The target was a uracil DNA glycosylase superfamily protein from Hyphomicrobiales: MARRWRGDQWGDSSNVLGGLRLLVLGESHYHETAPIGTDIPDMTEQVVSHHLAGGNYQFFSRIERLVMGEGARYQPAEFWHSVVFYNYIPVVAANTSRKRPPDELWYGVAPRLFQDLVKQIEAEAILVCGTQLWRRMPAGLVERHDAYQAGGRGWREREYEVAMPYRAIAAHIPHPSGSFGWSFERCRPVIQHLKRRVDEVRAELDAPPIAPGH

The starting design was a 68-residue minibinder: SISFQFMLNGEYYAEAKLTDEQLEEFEKLEDMLEEIMDGDLSDETRREMMREFMRRFRRFLREVRRSQ

A model of the two together, with the target as the first chain:
Amino acid sequence: MARRWRGDQWGDSSNVLGGLRLLVLGESHYHETAPIGTDIPDMTEQVVSHHLAGGNYQFFSRIERLVMGEGARYQPAEFWHSVVFYNYIPVVAANTSRKRPPDELWYGVAPRLFQDLVKQIEAEAILVCGTQLWRRMPAGLVERHDAYQAGGRGWREREYEVAMPYRAIAAHIPHPSGSFGWSFERCRPVIQHLKRRVDEVRAELDAPPIAPGH
Amino acid sequence: SISFQFMLNGEYYAEAKLTDEQLEEFEKLEDMLEEIMDGDLSDETRREMMREFMRRFRRFLREVRRSQ
């Protein structure tokens, strides 16, 4: 199974995310020649490294700009070394970037590996990069409809278990390179929501127990 | 107003600010696409609906460009 990308400054309070434990979740890999289902353990790491070496992939560049905000100064390496990146389907899923993964790859080990990863890295926030990915993922502990507003519509939030009461807050955006229309302005409230919810969860974990009868 | 970057055939097509009416139409197109992709449809019905989606999306893009 392809290993997640783990940034060298993951969780470091001095990183460009201030130590926010952000998991960036993609859908799948494609490979021009490897058979579908092929296990390439370092494939995710190779793709991120190639982007940082000047590959300039739209998928990664749009995520950087979205999370860091308009006008922010940063180097791509500073961003990607502050996050974990993982593809939900951790094997070769297609031979072109325009093909959907076979349905059997969605139903196998992918849900369990995702939930295991969330716990292992102690994720605080999960940015889900794609509407199809969001619909195919496990329901989590809780799902809230209309949790926040973006572009005139309500959006959903999920909570995934880490170690109760500690949980990760997830929200989704359209696929950064595969969608028919992309708007930083419509997606920016998703980032704001994730940061706000993480602050709330952190505060809950630090609060003293509420005395009975308050 | 909300600015969008639109893709057609996997390539950059245009960037435009949408009116509220145009945003509503784009969101209807997104909903249509989700039904096509996730609906319990025969292969023939899915292909026909995808052709209709593409016709409407191309028309939408022309109208958006004219309004710029």
């Amino acid at each position: 199974m392809a290993r997640r990308w783990r940034g060298d400054q993951w969780g470091d309070s001095s990183n460009v995310l201030g130590g926010l434990r952000l998991l960036v979740l993609g859908e799948s890999h494609y490979h021009e020649t490897a058979p579908i289902g092929t296990d390439i353990p370092d494939m995710t790491e190779q793709v991120v490294s190639h982007h940082l070496a000047g590959g300039n992939y739209q998928f990664f560049s749009r995520i950087e700009r979205l999370v860091m905000g308009e006008g922010a100064r940063y180097q791509p390496a500073e961003f990607w070394h502050s996050v974990v990146f993982y593809n939900y389907i951790p094997v070769v899923a297609a031979n072109t970037s325009r093909k959907r993964p076979p349905d059997e790859l969605w139903y196998g080990v992918a849900p369990r590996l995702f939930q295991d990863l969330v716990k292992q890295i102690e994720a605080e926030a999960i940015l889900v990069c794609g509407t199809q990915l969001w619909r195919r993922m496990p329901a989590g502990l809780v799902e809230r409809h209309d949790a926040y507003q973006a572009g005139g519509r309500g959006w959903r939030e999920r909570e995934y278990e880490v170690a109760m009461p500690y949980r990760a807050i997830a929200a989704h955006i359209p696929h950064p390179s595969g969608s028919f229309g992309w708007s930083f302005e419509r997606c920016r409230p998703v980032i704001q929501h994730l940061k706000r919810r993480v602050d709330e969860v952190r505060a809950e974990l630090d609060a003293p127990p509420i005395a009975p009868g308050h | 107003s909300i600015s969008f970057q639109f893709m057609l055939n996997g390539e950059y097509y245009a960037e435009a600010k949408l009116t509220d009416e145009q945003l509503e139409e784009f969101e209807k197109l997104e909903d249509m696409l989700e039904e096509i992709m996730d609906g319990d449809l025969s292969d023939e019905t899915r292909r026909e609906m995808m052709r209709e989606f593409m016709r409407r999306f191309r028309r939408f893009l022309r109208e958006v460009r004219r309004s710029q």

The site centred on a target loop running from S179 to S183, with arginines scattered around it. The binder's first strand lay along this loop, backbone to backbone, while both binder helices gathered around the target's F180. The first helix also offered acidic side chains to the target's R135, R153 and R186. All structures and outcomes here were computed, and none has been checked by experiment.

Round 1 tried Q5E, and the predicted interface came out less stable. On the binder's first strand, Q5 had hydrogen-bonded to the target's R62. Glutamate kept the backbone pairing with the target's W182 and formed salt bridges with its R62 and R65, while a few helix contacts shifted. That looks attractive on paper, and the contacts do not clearly explain the loss. Q5 stayed.

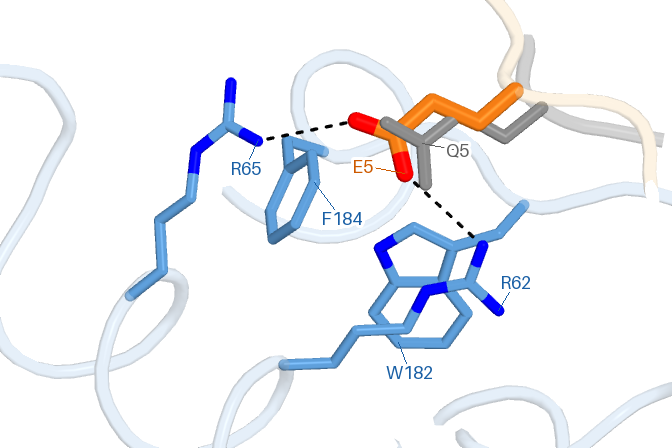
Q5E beside target R62, R65, W182 and F184, with the old side chain gray, the new one orange and target residues blue. Throughout, dashed lines are the polar contacts of just the one model drawn; the discussion ignores those that don't recur across predictions.

Were round 2's F4N+D31N adopted, the target would be expected to be held far more weakly. The binder's F4 had rested against target G181, W182, S183 and R186, and D31, on the first helix, had paired with target R153. The variant could not be placed reliably. It gave up an aromatic ring and a charge together, so neither loss could take the blame alone.

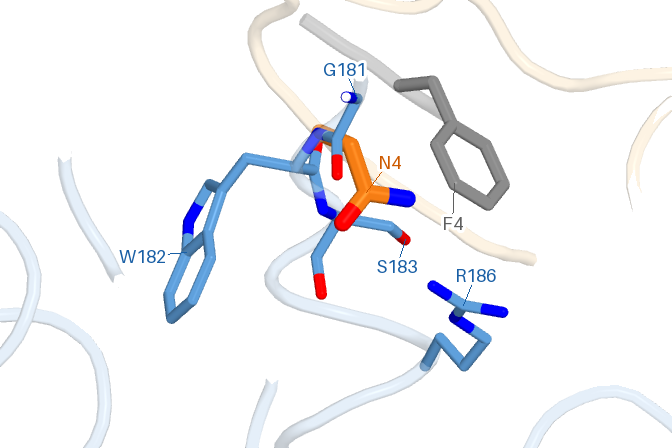
F4N laid onto the earlier design's pose, with target G181, W182, S183 and R186.

When round 3 introduced M7Y+F53L, predicted binding improved. The binder's M7 had held target F180 through a backbone hydrogen bond. Tyrosine kept that bond, leaned against target R62 and hydrogen-bonded to both Q58 and R62, as suits a flat ring with a polar tip. On the second helix, L53 touched target F180 as F53 had. Elsewhere, binder E27 gained a hydrogen bond to the backbone of target G152, while F4 and F26 lost contact with target G181. The tyrosine offers a plausible explanation, but neither replacement was tested alone. Both were carried forward in the new running best.

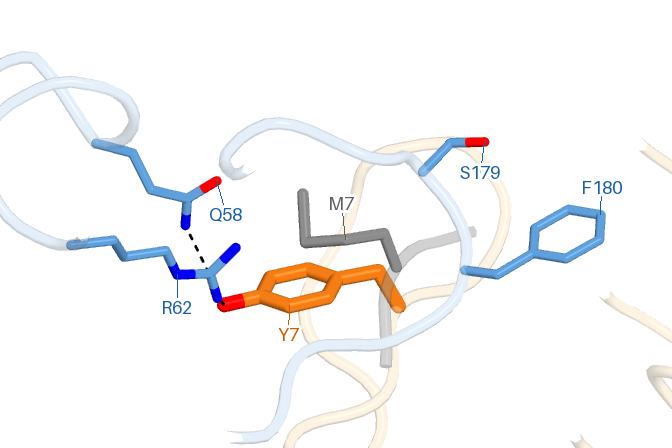
M7Y with target Q58, R62, S179 and F180.

Under round 4's E34W+D38Y, the modelled interaction was strongly disfavoured. On the first helix, E34 had hydrogen-bonded to target T131 and formed a salt bridge with R135, while D38 had paired with target R136. The new rings did find partners: W34 met target Q132, and Y38 reached the target's E27, R100, Q132 and R136. However, both salt bridges disappeared, as did the distant hydrogen bond from binder Q5 to target R62. The added bulk may have nudged the whole binder out of place.

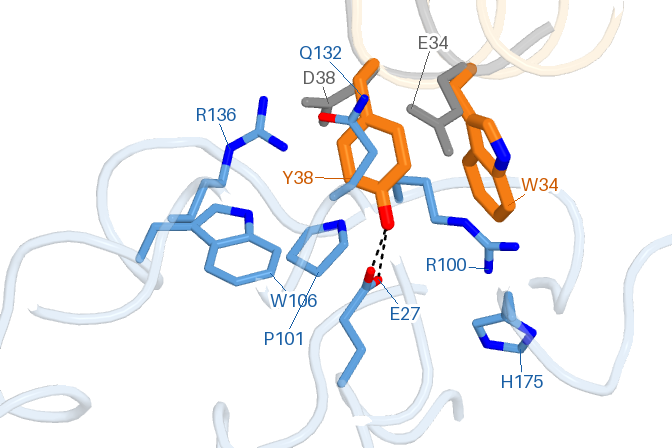
E34W+D38Y, with the old binder laid onto the new pose, among target residues including E27, R100, Q132 and R136.

Once F4I was introduced in round 5, the design became a much weaker binder by prediction. F4 had been lying against target W182, S183 and R186, and with isoleucine no dependable binding arrangement emerged. Being hydrophobic was apparently not enough here, perhaps because a short, branched side chain cannot cover the same surface as a ring.

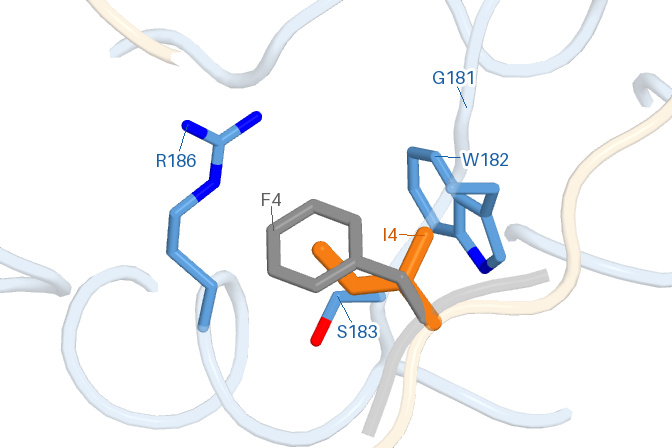
F4I laid onto the earlier design's pose, with target G181, W182, S183 and R186.

The computed interface after E30Y, in round 6, was far less stable. From the first helix, E30 had formed salt bridges with the target's R153 and R186. Tyrosine left the binder's position uncertain. Removing a negative charge from between these arginines was the likely cost, although the larger side chain may also have fitted poorly.

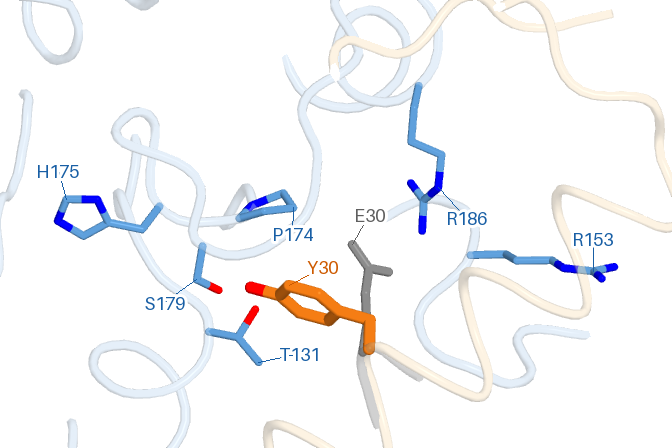
E30Y with target T131, R153, P174, H175, S179 and R186.

With round 7's E34Y+D38N, the target was predicted to be held much more weakly. Binder Y34 lay against target R135 and hydrogen-bonded to it, but N38 only grazed target Q132. As in round 4, the salt bridges to target R135 and R136 were gone, which suggests that neutralising both acids facing this basic helix was costly.

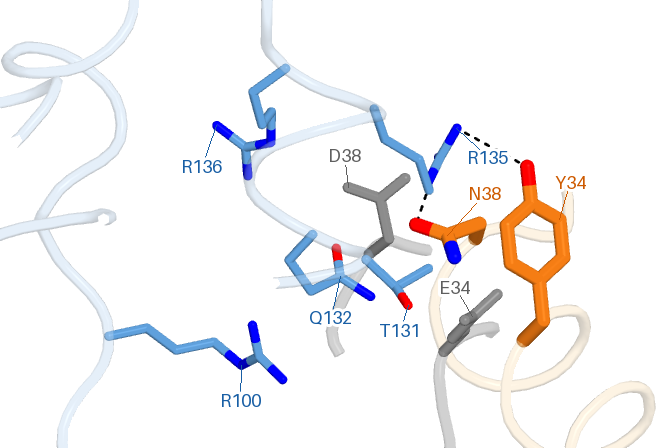
E34Y+D38N with target R100, T131, Q132, R135 and R136.

When S1A+Y7R went into the running best in round 8, modelled binding weakened sharply. At the binder's tip, S1 had merely brushed target E185, and alanine made no lasting contact. R7 kept the backbone bond to target F180 and found the backbone of S177, but lost tyrosine's contacts with target Q58 and R62. A positive charge near R62 was plausibly unwelcome, though the replacements were not separated.

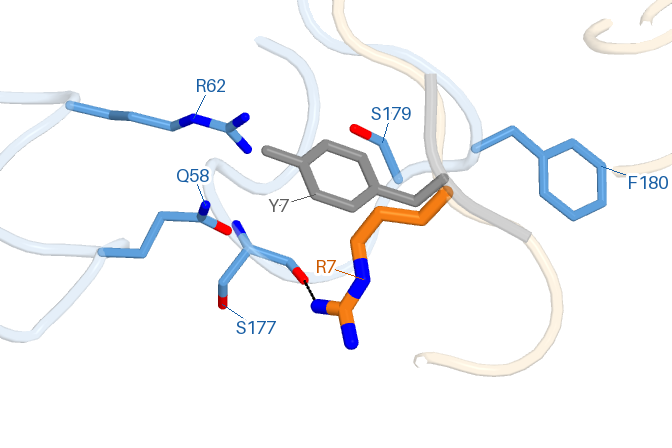
Y7R with target Q58, R62, S177, S179 and F180.

Under M37W, in round 9, the predicted interaction was essentially unaffected. M37, late in the first helix, had rested on target R100. Tryptophan did too, adding a backbone hydrogen bond there and a contact with target Q132. The extra contacts brought no clear benefit, and methionine stayed.

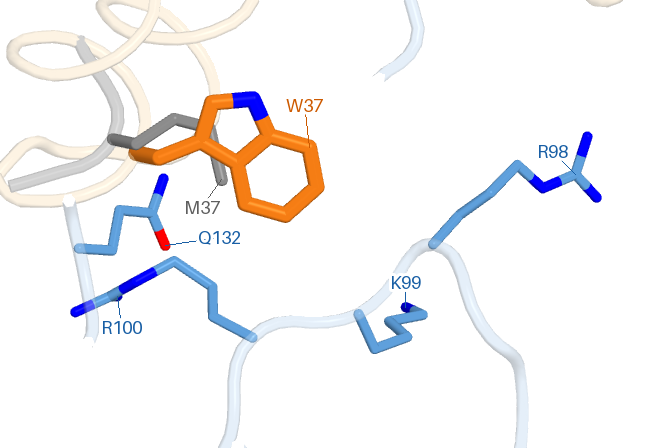
M37W with target R98, K99, R100 and Q132.

Round 10 introduced L23S, and the design became a far weaker predicted binder. L23, on the first helix, had covered target G151, whereas the serine variant had no trustworthy placement. Glycine leaves its backbone open for a nonpolar side chain to lie against, and small, polar serine probably could not fill that role.

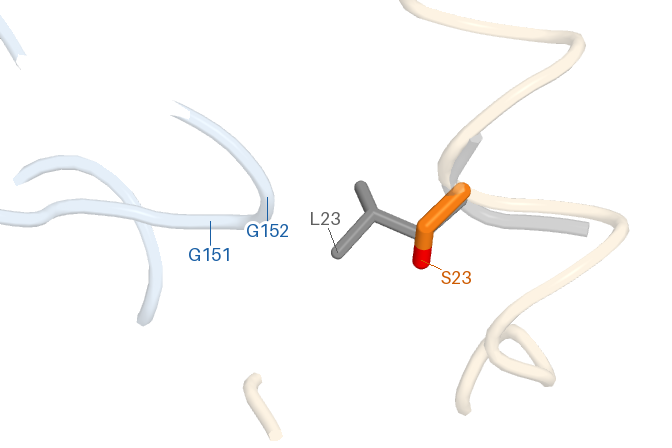
L23S laid onto the earlier design's pose, with target G151 and G152.

After F4L+L53F in round 11, the modelled interface was much less stable. F4 had contacted target W182, S183 and R186, and L53 had touched target F180, but the new complex was too uncertain to read. Since phenylalanine at 53 had been accommodated in the starting design, suspicion fell on F4L, though this pair could not establish that.

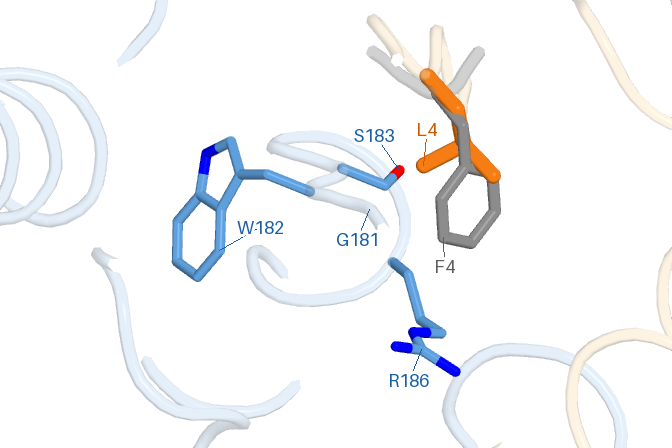
F4L laid onto the earlier design's pose, with target G181, W182, S183 and R186.

Had round 12's S3L+D31Y been adopted, the expected hold on the target would have been far weaker. Binder S3 had made backbone hydrogen bonds with target S183 and E185, and D31 had paired with target R153. No convincing complex emerged. This echoed the loss of D31 in round 2, but again a second replacement clouded the cause.

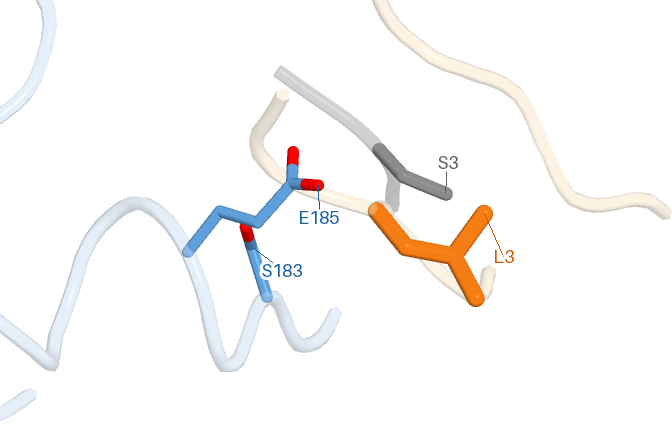
S3L laid onto the earlier design's pose, with target S183 and E185.

When round 13 introduced F4L alone, predicted binding was greatly weakened. The ring's contacts with target W182, S183 and R186 gave way to an unreliable placement, showing that this replacement did harm without L53F. With asparagine, isoleucine and leucine all faring badly, the position seemed to need a broad aromatic face.

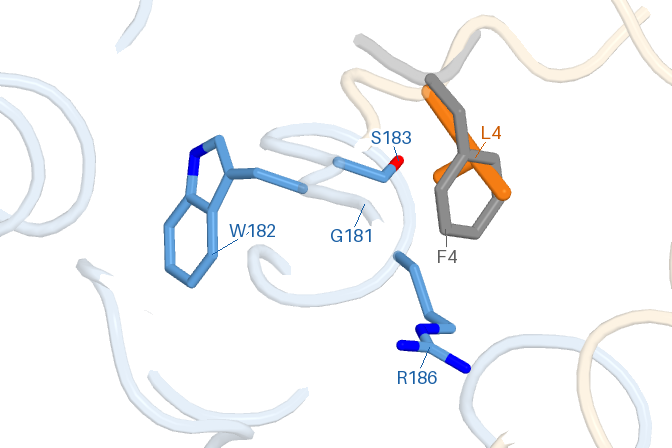
F4L laid onto the earlier design's pose, beside target G181, W182, S183 and R186.

Under round 14's E34L, the computed interaction was favoured. The binder surrendered E34's hydrogen bond to target T131 and its salt bridge with R135, and leucine instead nestled against T131, Q132 and R135. Binder F6 also eased away from target G181. Polar side chains still have carbon-rich stretches, and a medium-sized nonpolar residue may have fitted these while avoiding the cost of stripping water from a charge. Unlike the aromatic replacements at 34, this one also left D38 intact, so size alone need not explain the difference. E34L joined the running best.

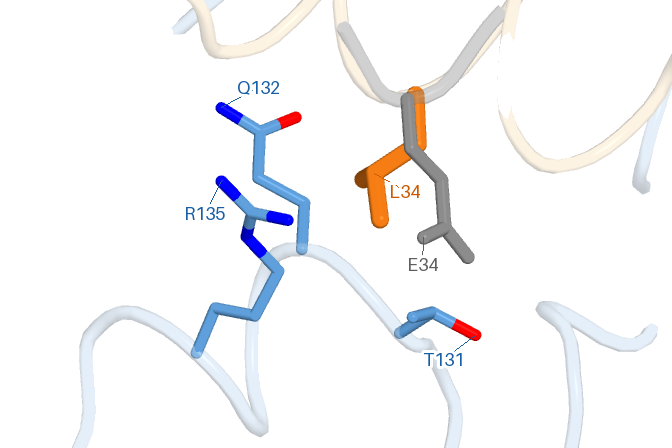
E34L with target T131, Q132 and R135.

Once E24Q was introduced in round 15, the binder was predicted to be neither tighter nor weaker. Neither side chain at this first-helix position kept up any contact with the target, which fits the indifferent result. E24 was retained.

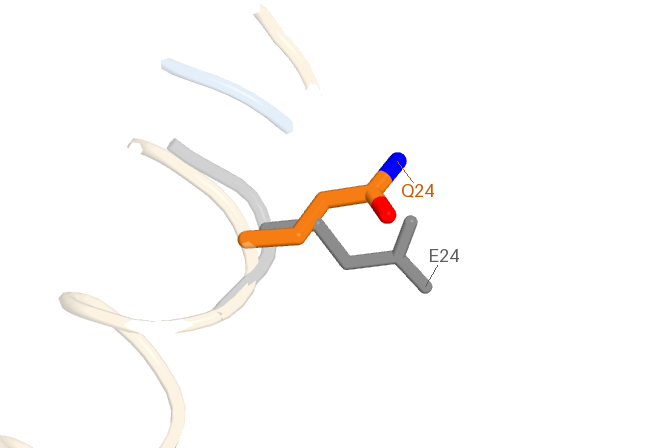
E24Q, with no target residue close enough to be drawn.

The predicted interface after round 16's F6R was far less stable. Binder F6 had only skimmed target F180 and G181, yet the arginine variant could not be positioned with confidence. Such light contacts do not explain so large a loss. Possibly the ring supported the binder's own fold.

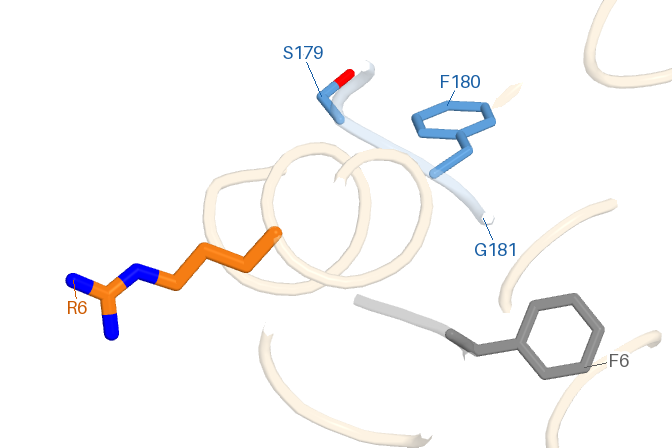
F6R laid onto the earlier design's pose, with target S179, F180 and G181.

Round 17 tried F4L on the running best that now carried L34, and the target was predicted to be held far more weakly. Without the ring against target W182, S183 and R186, the binding arrangement was again unresolved. The gain on the helix evidently could not make up for this loss on the strand.

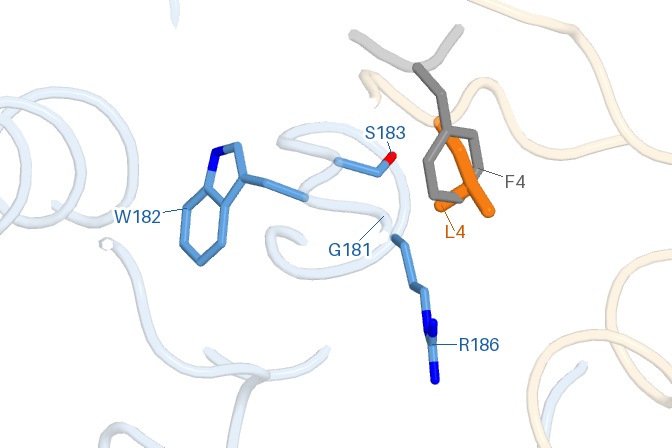
F4L with target G181, W182, S183 and R186.

When F4L+M37Q was introduced in round 18, modelled binding fell steeply. Besides F4's contacts with target W182, S183 and R186, the running best had a backbone hydrogen bond between M37 and target R100. The variant gave no reliable contacts to compare. F4L alone had been enough for a large loss, so little could be learned about glutamine at 37.

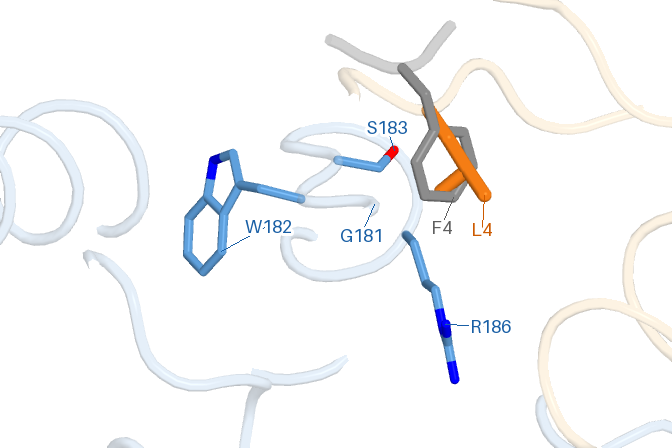
F4L beside target G181, W182, S183 and R186.

The best design overall carried M7Y+E34L+F53L, had a confidently modelled interface, and was predicted to bind far better than the start: SISFQFYLNGEYYAEAKLTDEQLEEFEKLEDMLLEIMDGDLSDETRREMMRELMRRFRRFLREVRRSQ

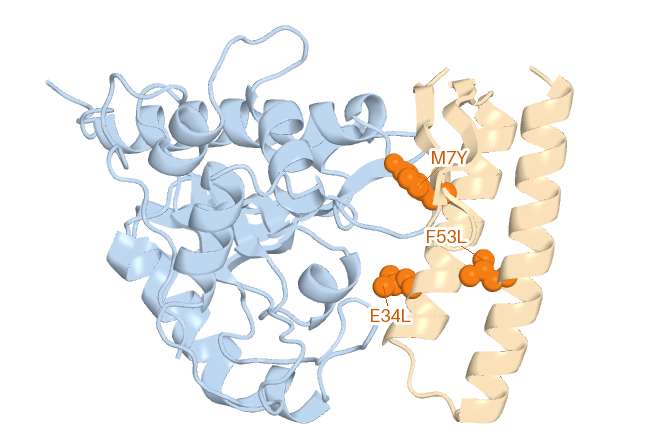
The whole final complex, with the target pale blue, the binder pale orange and the side chains of M7Y+E34L+F53L as orange spheres.

The predictions favour a binder whose first strand pairs with the target's F180 to S183 loop through the backbone at positions 3, 5 and 7. On that strand they most clearly want phenylalanine at 4, along with glutamine over glutamate at 5 and phenylalanine over arginine at 6. Tyrosine at 7, reaching target R62, was favoured together with leucine at 53. In the best design, binder F26, L33, L53, M54 and F57 gave target F180 a nonpolar pocket.

Along the first helix, the predictions favour leucine at 23 over target G151, leucine at 34 against target T131, Q132 and R135, and an acid at 30 facing target R186. The acids at binder positions 27, 31 and 38 also met target arginines and look worth keeping, although none was tested alone. Positions 24 and 37 each tolerated a replacement. The changes to avoid are smaller, nonaromatic side chains at 4, a small polar one at 23, arginine at 6 and probably at 7, loss of the acid at 30, and an aromatic ring at 34 combined with loss of the acid at 38.